# Shaping a minibinder against a snake C-type lectin domain

The target is a C-type lectin domain-containing protein from snakes (Serpentes).

Target sequence: MEWNKGANGTTAGTNPRRSVPSNHKKDMIKCPPVTCPLDWIAHQGHCYKLSREEKNWNESQNFCILHNASLAKITDEEMDFVTMLTRNHVFWIGLKREPDQSWKWLDGSNATLKVRGKGEDCAFLHDDATASAGRCSNEHRYICKKNDPKRS

Starting minibinder: PPPPLPPPGDPDYHIALMMRYAREEKEQRRRGRSVTLQDVLTPEEYRYLQAKLRQNPALREVLQ

Backbone model:
């Protein structure tokens, strides 16, 4: 009777004595409030990587994707933060167009900032919060952005 | 106007301190002046930020 109770699943169920390693390996399992990788910057539910190296637009996006991110979509609300991060450099962002089409963020939404210049199909950000069209094969620093897992 | 600082327990508190410094540094640079973190931050704020900078080199790169 008593020993077969363990097989009942209902009784022994939960936790004999070693039920809980009290620590779940907090350092290993618990994502900090910032779940961002080392060398990324956590801010308001997102993780940002500002590269020190330069890549063309496609290589930059591939790097971001490899790290479960994308070239940054930058909202008006985060622009001050992002431009604080950019100093004396220009950065590829997740704003691109097909030839003769309107500018779109990589999520498909329409651009929310003006892109200056004509004839090119990738956009980069200046440290004064303005964007310019650039040849996608040019090399610039880039910004990757991804959501903090604790926020959708 | 610049937003007020979040409370010290906010996970973005160090970012707000950095943004305060960055705004002041840009303004003073236009005047041909330099400023340090200690010119802008209180001693407690400075010590707090320095601890965060030691933990994340990307933050230090931003301030250079």
């Amino acid at each position: 009777m008593e020993w077969n109770k363990g097989a009942n699943g209902t009784t022994a169920g939960t936790n004999p004595r070693r039920s809980v390693p009290s620590n779940h390996k907090k350092d290993m399992i618990k994502c900090p409030p910032v779940t961002c990788p080392l060398d990324w910057i956590a801010h308001q539910g997102h993780c940002y990587k500002l590269s020190r190296e330069e890549k063309n637009w496609n290589e930059s996006q591939n790097f971001c994707i490899l790290h479960n991110a994308s070239l940054a979509k930058i909202t008006d609300e985060e622009m001050d933060f992002v431009t604080m991060l950019t100093r004396n450099h220009v950065f590829w962002i997740g704003l691109k167009r097909e030839p003769d089409q309107s500018w779109k963020w990589l999520d498909g939404s329409n651009a929310t900032l003006k892109v200056r210049g004509k004839g090119e199909d990738c956009a980069f950000l200046h440290d004064d919060a303005t964007a310019s069209a650039g040849r996608c094969s040019n090399e610039h620093r880039y910004i990757c952005k991804k959501n903090d897992p604790k926020r959708s | 106007p610049p937003p007020p600082l979040p409370p010290p327990g906010d996970p973005d508190y160090h970012i707000a301190l950095m943004m305060r410094y960055a705004r002041e540094e840009k303004e003073q640079r236009r005047r041909g002046r330099s400023v340090t973190l200690q010119d802008v931050l209180t001693p407690e704020e400075y010590r707090y930020l320095q601890a965060k900078l030691r933990q994340n080199p990307a933050l230090r790169e931003v301030l250079q």

All structures and binding outcomes here are computed predictions, with no experiment behind them.

## The loop at binder position 12

The predicted binding outlook for D12E is positive. In the starting design, binder D12 rests against target H43 and hydrogen bonds to the backbone of target Q44. Glutamate keeps these contacts, adds a hydrogen bond to H43 and packs against Q44, although binder I15 loses touch with H43. The charge is unchanged, so the benefit in this setting plausibly comes from the reach of an extra methylene group. This variant becomes the parent, the design on which further mutations are made.

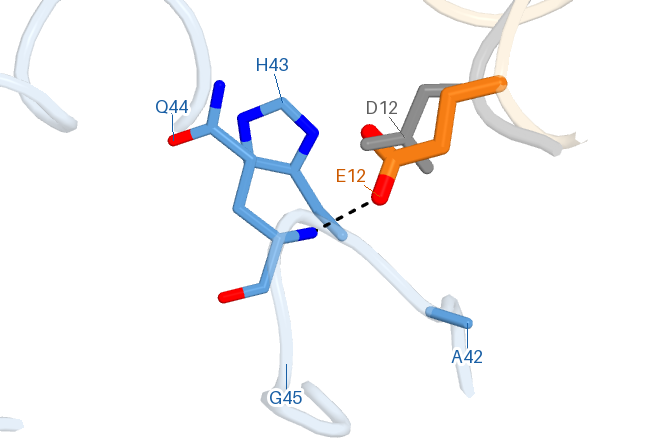
D12E beside target A42, H43, Q44 and G45, with the old side chain in gray, the new one in orange and target residues in blue. Here and below, any dashes link polar atoms that lie close in one sampled model; the text follows the consensus of the predictions, so the two can differ.

By the model's reckoning, the E12L variant is a far weaker binder than the parent. Leucine has no side-chain oxygen to accept the hydrogen bonds that glutamate can, and the binder no longer has a reliable placement on the target. Losing the polar contacts with target H43 and Q44 is a likely cause. The parent keeps E12.

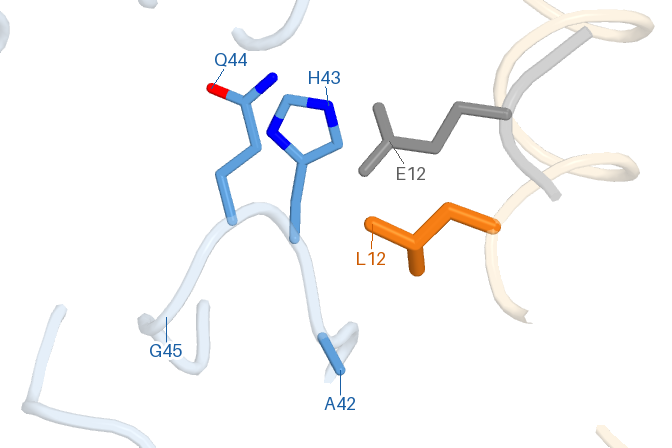
E12L with target A42, H43, Q44 and G45.

## The face of helix 3

As far as binding the target goes, E61P is predicted to be detrimental. Binder E61, in helix 3, lies against target R52 and forms a salt bridge with it, whereas proline makes no lasting contact. Proline also lacks the backbone NH used in helical hydrogen bonding, so the cost may combine a lost charge pair with a disturbed helix. E61 stays.

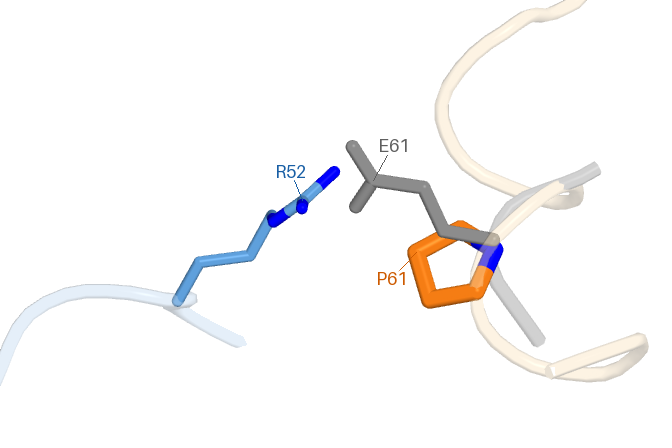
E61P with target R52.

For L59N, the computed binding outlook is strongly negative. Binder L59, also in helix 3, packs against target I41, a pairing of two hydrocarbon side chains. With asparagine there, the model cannot place the binder with confidence. An amide gives up favorable contacts with water when buried, and the isoleucine side chain offers no hydrogen bond in return, which probably explains the loss. The mutation is dropped.

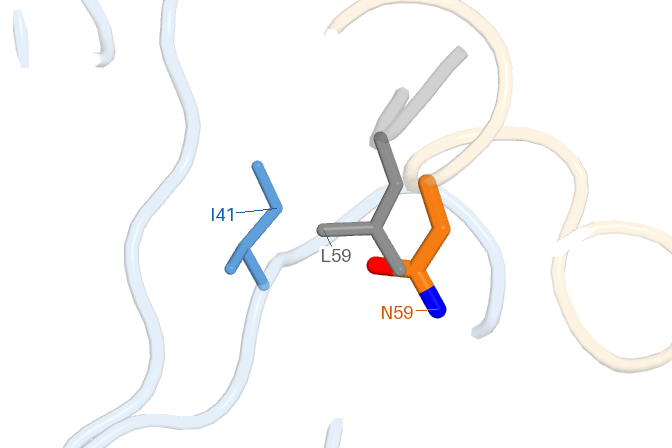
L59N near target I41, with the variant laid onto the parent's pose.

## Helix 1 and the loop before it

The model rates the variant combining G9D, M19R and E61D as a far weaker binder than the parent. Binder G9 is a loop residue with no regular target contact, M19 in helix 1 lies against target D80, F81 and M84, and E61 pairs with target R52. The variant has no dependable bound arrangement. Arginine may put a charge on a largely hydrophobic patch, and the shorter aspartate may reach R52 less well, but the effects cannot be separated here. None of the three mutations is kept.

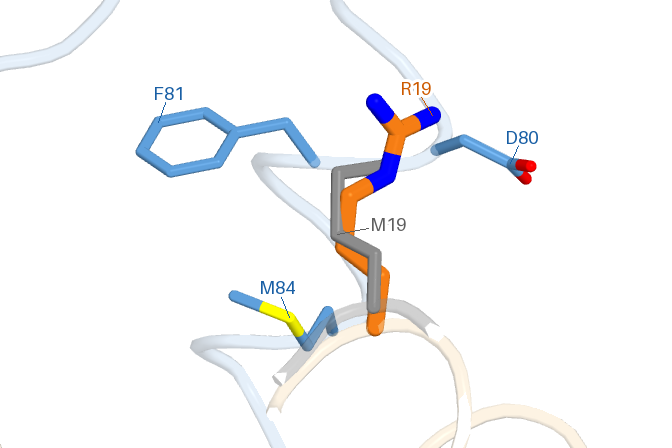
M19R with target D80, F81 and M84.

For binding, E12T, E25Q and K26L together are expected to be highly detrimental. In the parent, E12 engages target H43 and Q44, while on binder helix 1, E25 only grazes target R87 and K26 hydrogen bonds to the backbone of target D127. The variant's position on the target is uncertain. Threonine is shorter than glutamate and uncharged, glutamine removes another negative charge, and leucine lacks lysine's hydrogen-bonding amine. Any of these could contribute, and the parent stands.

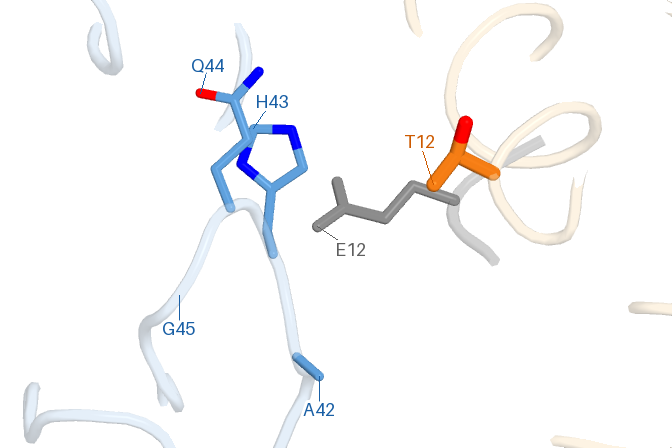
E12T with target A42, H43, Q44 and G45.

The modelled binding outlook for I15T is strongly negative. Binder I15, in helix 1, touches target F81, and threonine still does. Elsewhere, however, binder N56 loses its hydrogen bond to the backbone of target W40. A smaller, more polar side chain may cover the aromatic ring less well and let the binder shift, so a contact that survives is not necessarily as good as before. I15 is retained.

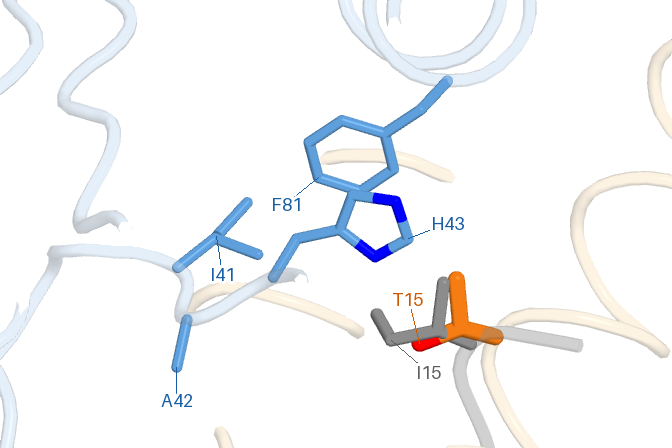
I15T with target I41, A42, H43 and F81.

By the model's reckoning, the M19I variant is a stronger binder than the parent. Isoleucine meets the same target residues as methionine, D80, F81 and M84, so the contacts alone do not explain the gain. One possibility is that the branched, less flexible side chain stays hydrophobic while giving up less freedom on binding. This variant, carrying E12 and I19, is the new parent.

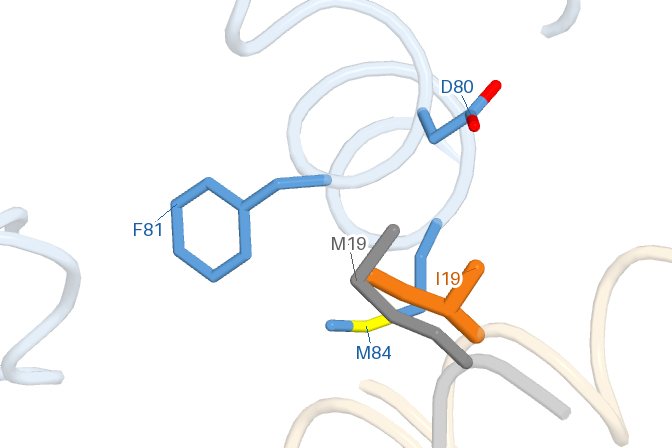
M19I with target D80, F81 and M84.

As far as predicted binding goes, P11V is detrimental. Neither proline nor valine at this binder loop position holds a contact with the target, and the variant does worse even though binder K26 gains a hydrogen bond to target T83. The contacts leave this unexplained, though proline's restricted backbone may help position neighboring E12. P11 stays.

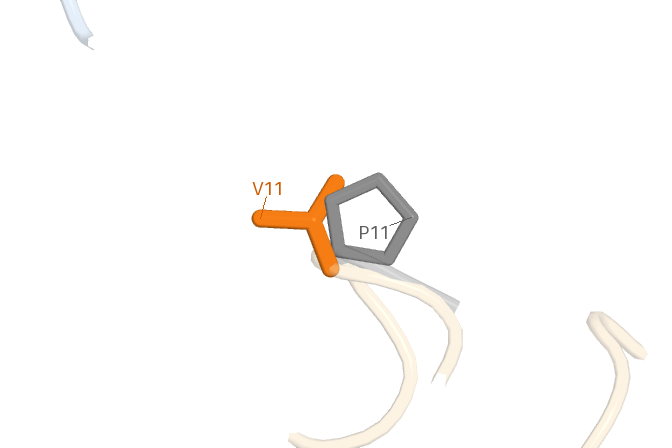
P11V, with no target residue close enough to be drawn.

## Around and across the binding face

The computed binding outlook for L53M is neutral. Binder position 53 belongs to helix 2, and neither side chain engages the target consistently. Exchanging hydrophobic residues of similar size at such a site presumably changes little. The parent keeps L53.

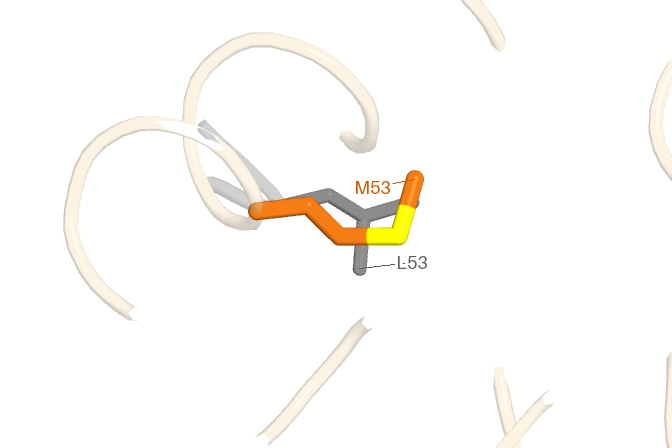
L53M, with no target residue near enough to show.

The model makes the A58K variant a weaker binder than the parent. Binder A58, in helix 3, sits against target D39 and I41. Lysine touches the same residues but forms no salt bridge with D39, despite their opposite charges. The site may simply suit a compact methyl group better than a long, charged chain. Alanine is kept.

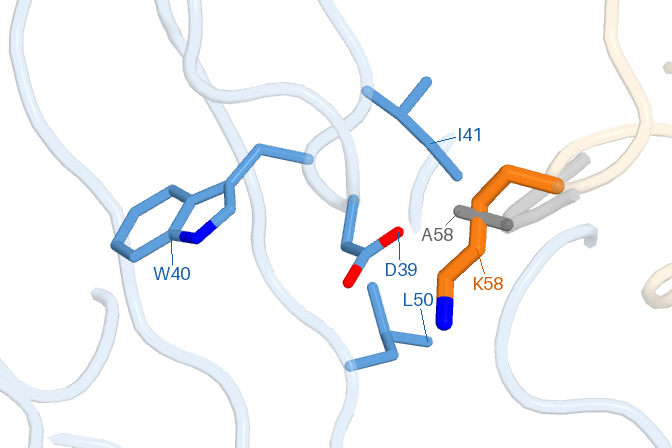
A58K with target D39, W40, I41 and L50.

Where binding is concerned, I19R is predicted to be highly detrimental. The parent's I19 nestles against target D80, F81 and M84, and with arginine no convincing complex emerges. Although D80 could in principle pair with arginine, the hydrophobic F81 and M84 appear to set this site's preference. The result also suggests that arginine alone could account for the earlier loss with G9D, M19R and E61D. I19 stays.

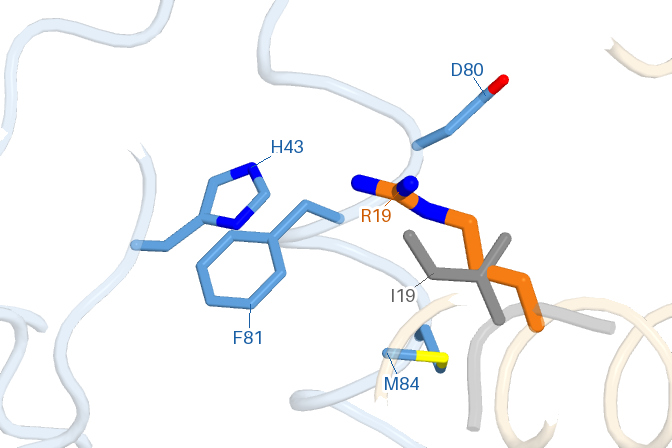
I19R with target H43, D80, F81 and M84.

For E12D, which restores the starting residue, the predicted binding outlook is neutral. Aspartate still touches target H43 and hydrogen bonds to the backbone of target Q44. It gives up the hydrogen bond to H43 and the packing against Q44, while binder I15 regains contact with H43. Glutamate's earlier advantage is thus not evident with I19 present, so the value of its extra length seems to depend on context. The parent retains E12.

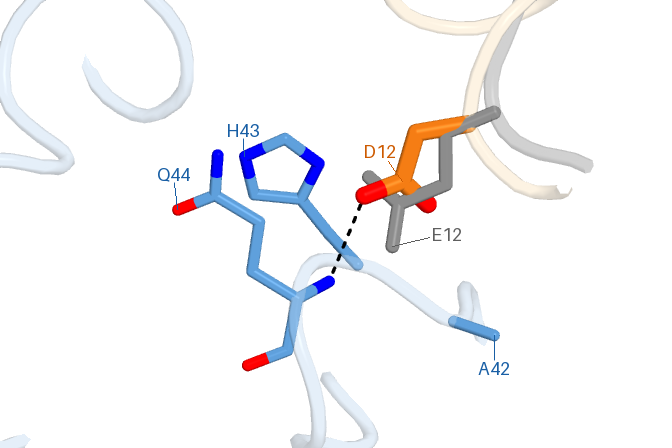
E12D with target A42, H43 and Q44.

By the model's reckoning, the variant with Y48H, Q50E and L53M is a stronger binder than the parent. All three positions lie in binder helix 2, and none has a stable target contact before or after. Binder V62 even loses a backbone hydrogen bond to target R87, so the contacts do not account for the gain. L53M alone is predicted to be neutral, which points to the other mutations or to the combination, perhaps acting through the binder's fold. All three are carried into the new parent.

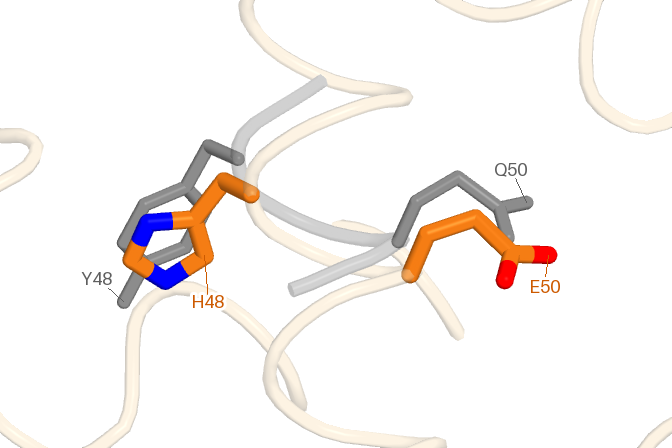
Y48H and Q50E, with no target residue close enough to be drawn.

## Near target M84, L85 and W40

As far as binding the target goes, M18F is computed to be highly detrimental. Binder M18, in helix 1, leans on target M84, and phenylalanine reaches target L85 as well. Meanwhile binder I19 loses its packing with target D80 and M84, and binder E12 its packing with target Q44. The bulky, rigid ring probably pushes helix 1 out of its seat. M18 is kept.

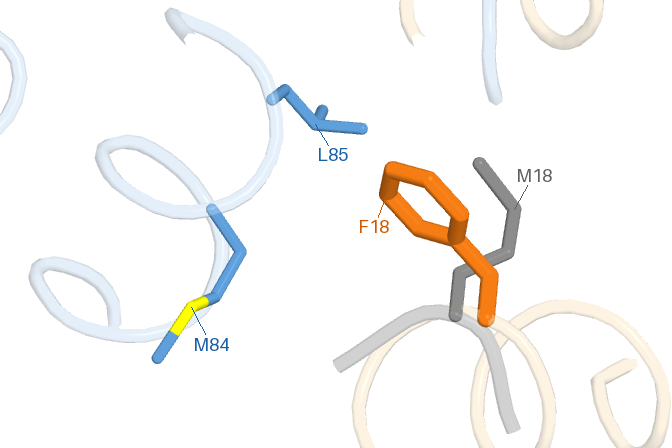
M18F with target M84 and L85.

The predicted binding outlook for V62L is negative. Binder V62, in helix 3, contacts target M84 and L85. Leucine keeps both, extends to target I41 and L50, and makes a backbone hydrogen bond to target R87. These added contacts do not explain a loss, though fitting the larger side chain may strain the surrounding packing. Valine stays.

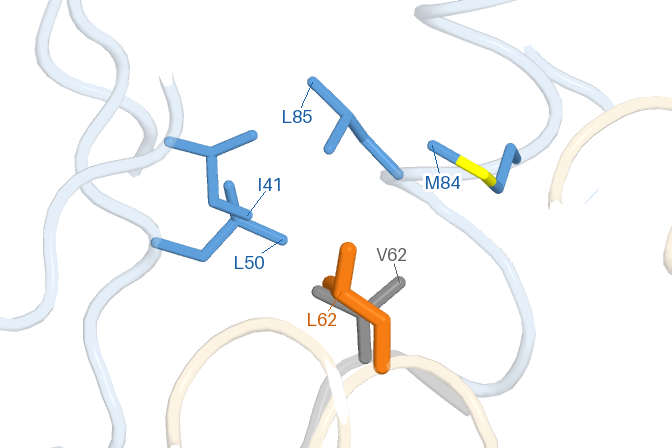
V62L with target I41, L50, M84 and L85.

The model judges the N56H variant a far weaker binder than the parent. Binder N56, in the loop before helix 3, hydrogen bonds to the backbone of target L38 and W40, while histidine has no persistent target contact. Asparagine's amide can donate and accept hydrogen bonds at once, and the larger imidazole ring probably cannot match its geometry here. N56 is retained.

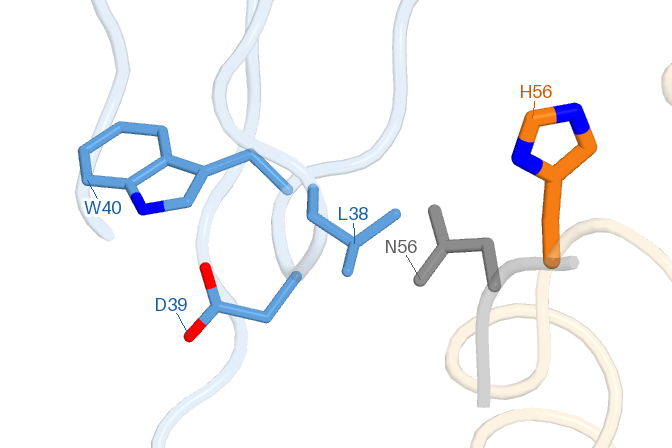
N56H with target L38, D39 and W40.

## The whole interface

The best design overall carries D12E, M19I, Y48H, Q50E and L53M. It is predicted to bind far better than the starting design, and its interface is modelled with confidence.

Final sequence: PPPPLPPPGDPEYHIALMIRYAREEKEQRRRGRSVTLQDVLTPEEYRHLEAKMRQNPALREVLQ

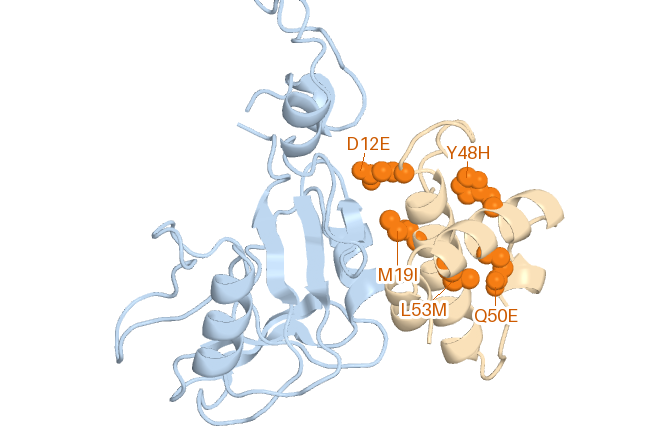
The final complex, with the target in pale blue, the binder in pale orange and the side chains that differ from the start as orange spheres.

The predictions favor a closely fitted hydrophobic center. From binder helix 1, I15, M18, I19 and A22 cover target F81 and M84, with isoleucine preferred to methionine at position 19. From helix 3, A58 and L59 cover target I41, and V62 meets target M84 and L85.

Around this center they favor specific polar partners: an acidic residue at binder position 12 for target H43 and Q44, asparagine at 56 for the backbone of target L38 and W40, and glutamate at 61 for target R52. The final model also has salt bridges from binder R23 to target D80 and from binder E25 to target R87, plus hydrogen bonds from binder R29 to target N88 and from the backbone of binder L63 to target R87, though no variant tests these individually. Positions without target contacts can matter too, as binder P11 and the helix 2 combination suggest.

The predictions argue against polar or charged replacements in the hydrophobic center (I15T, I19R, A58K, L59N), extra bulk even when it adds contacts (M18F, V62L), and side chains that give up the surrounding hydrogen bonds or charge pairs (E12L, N56H, E61P).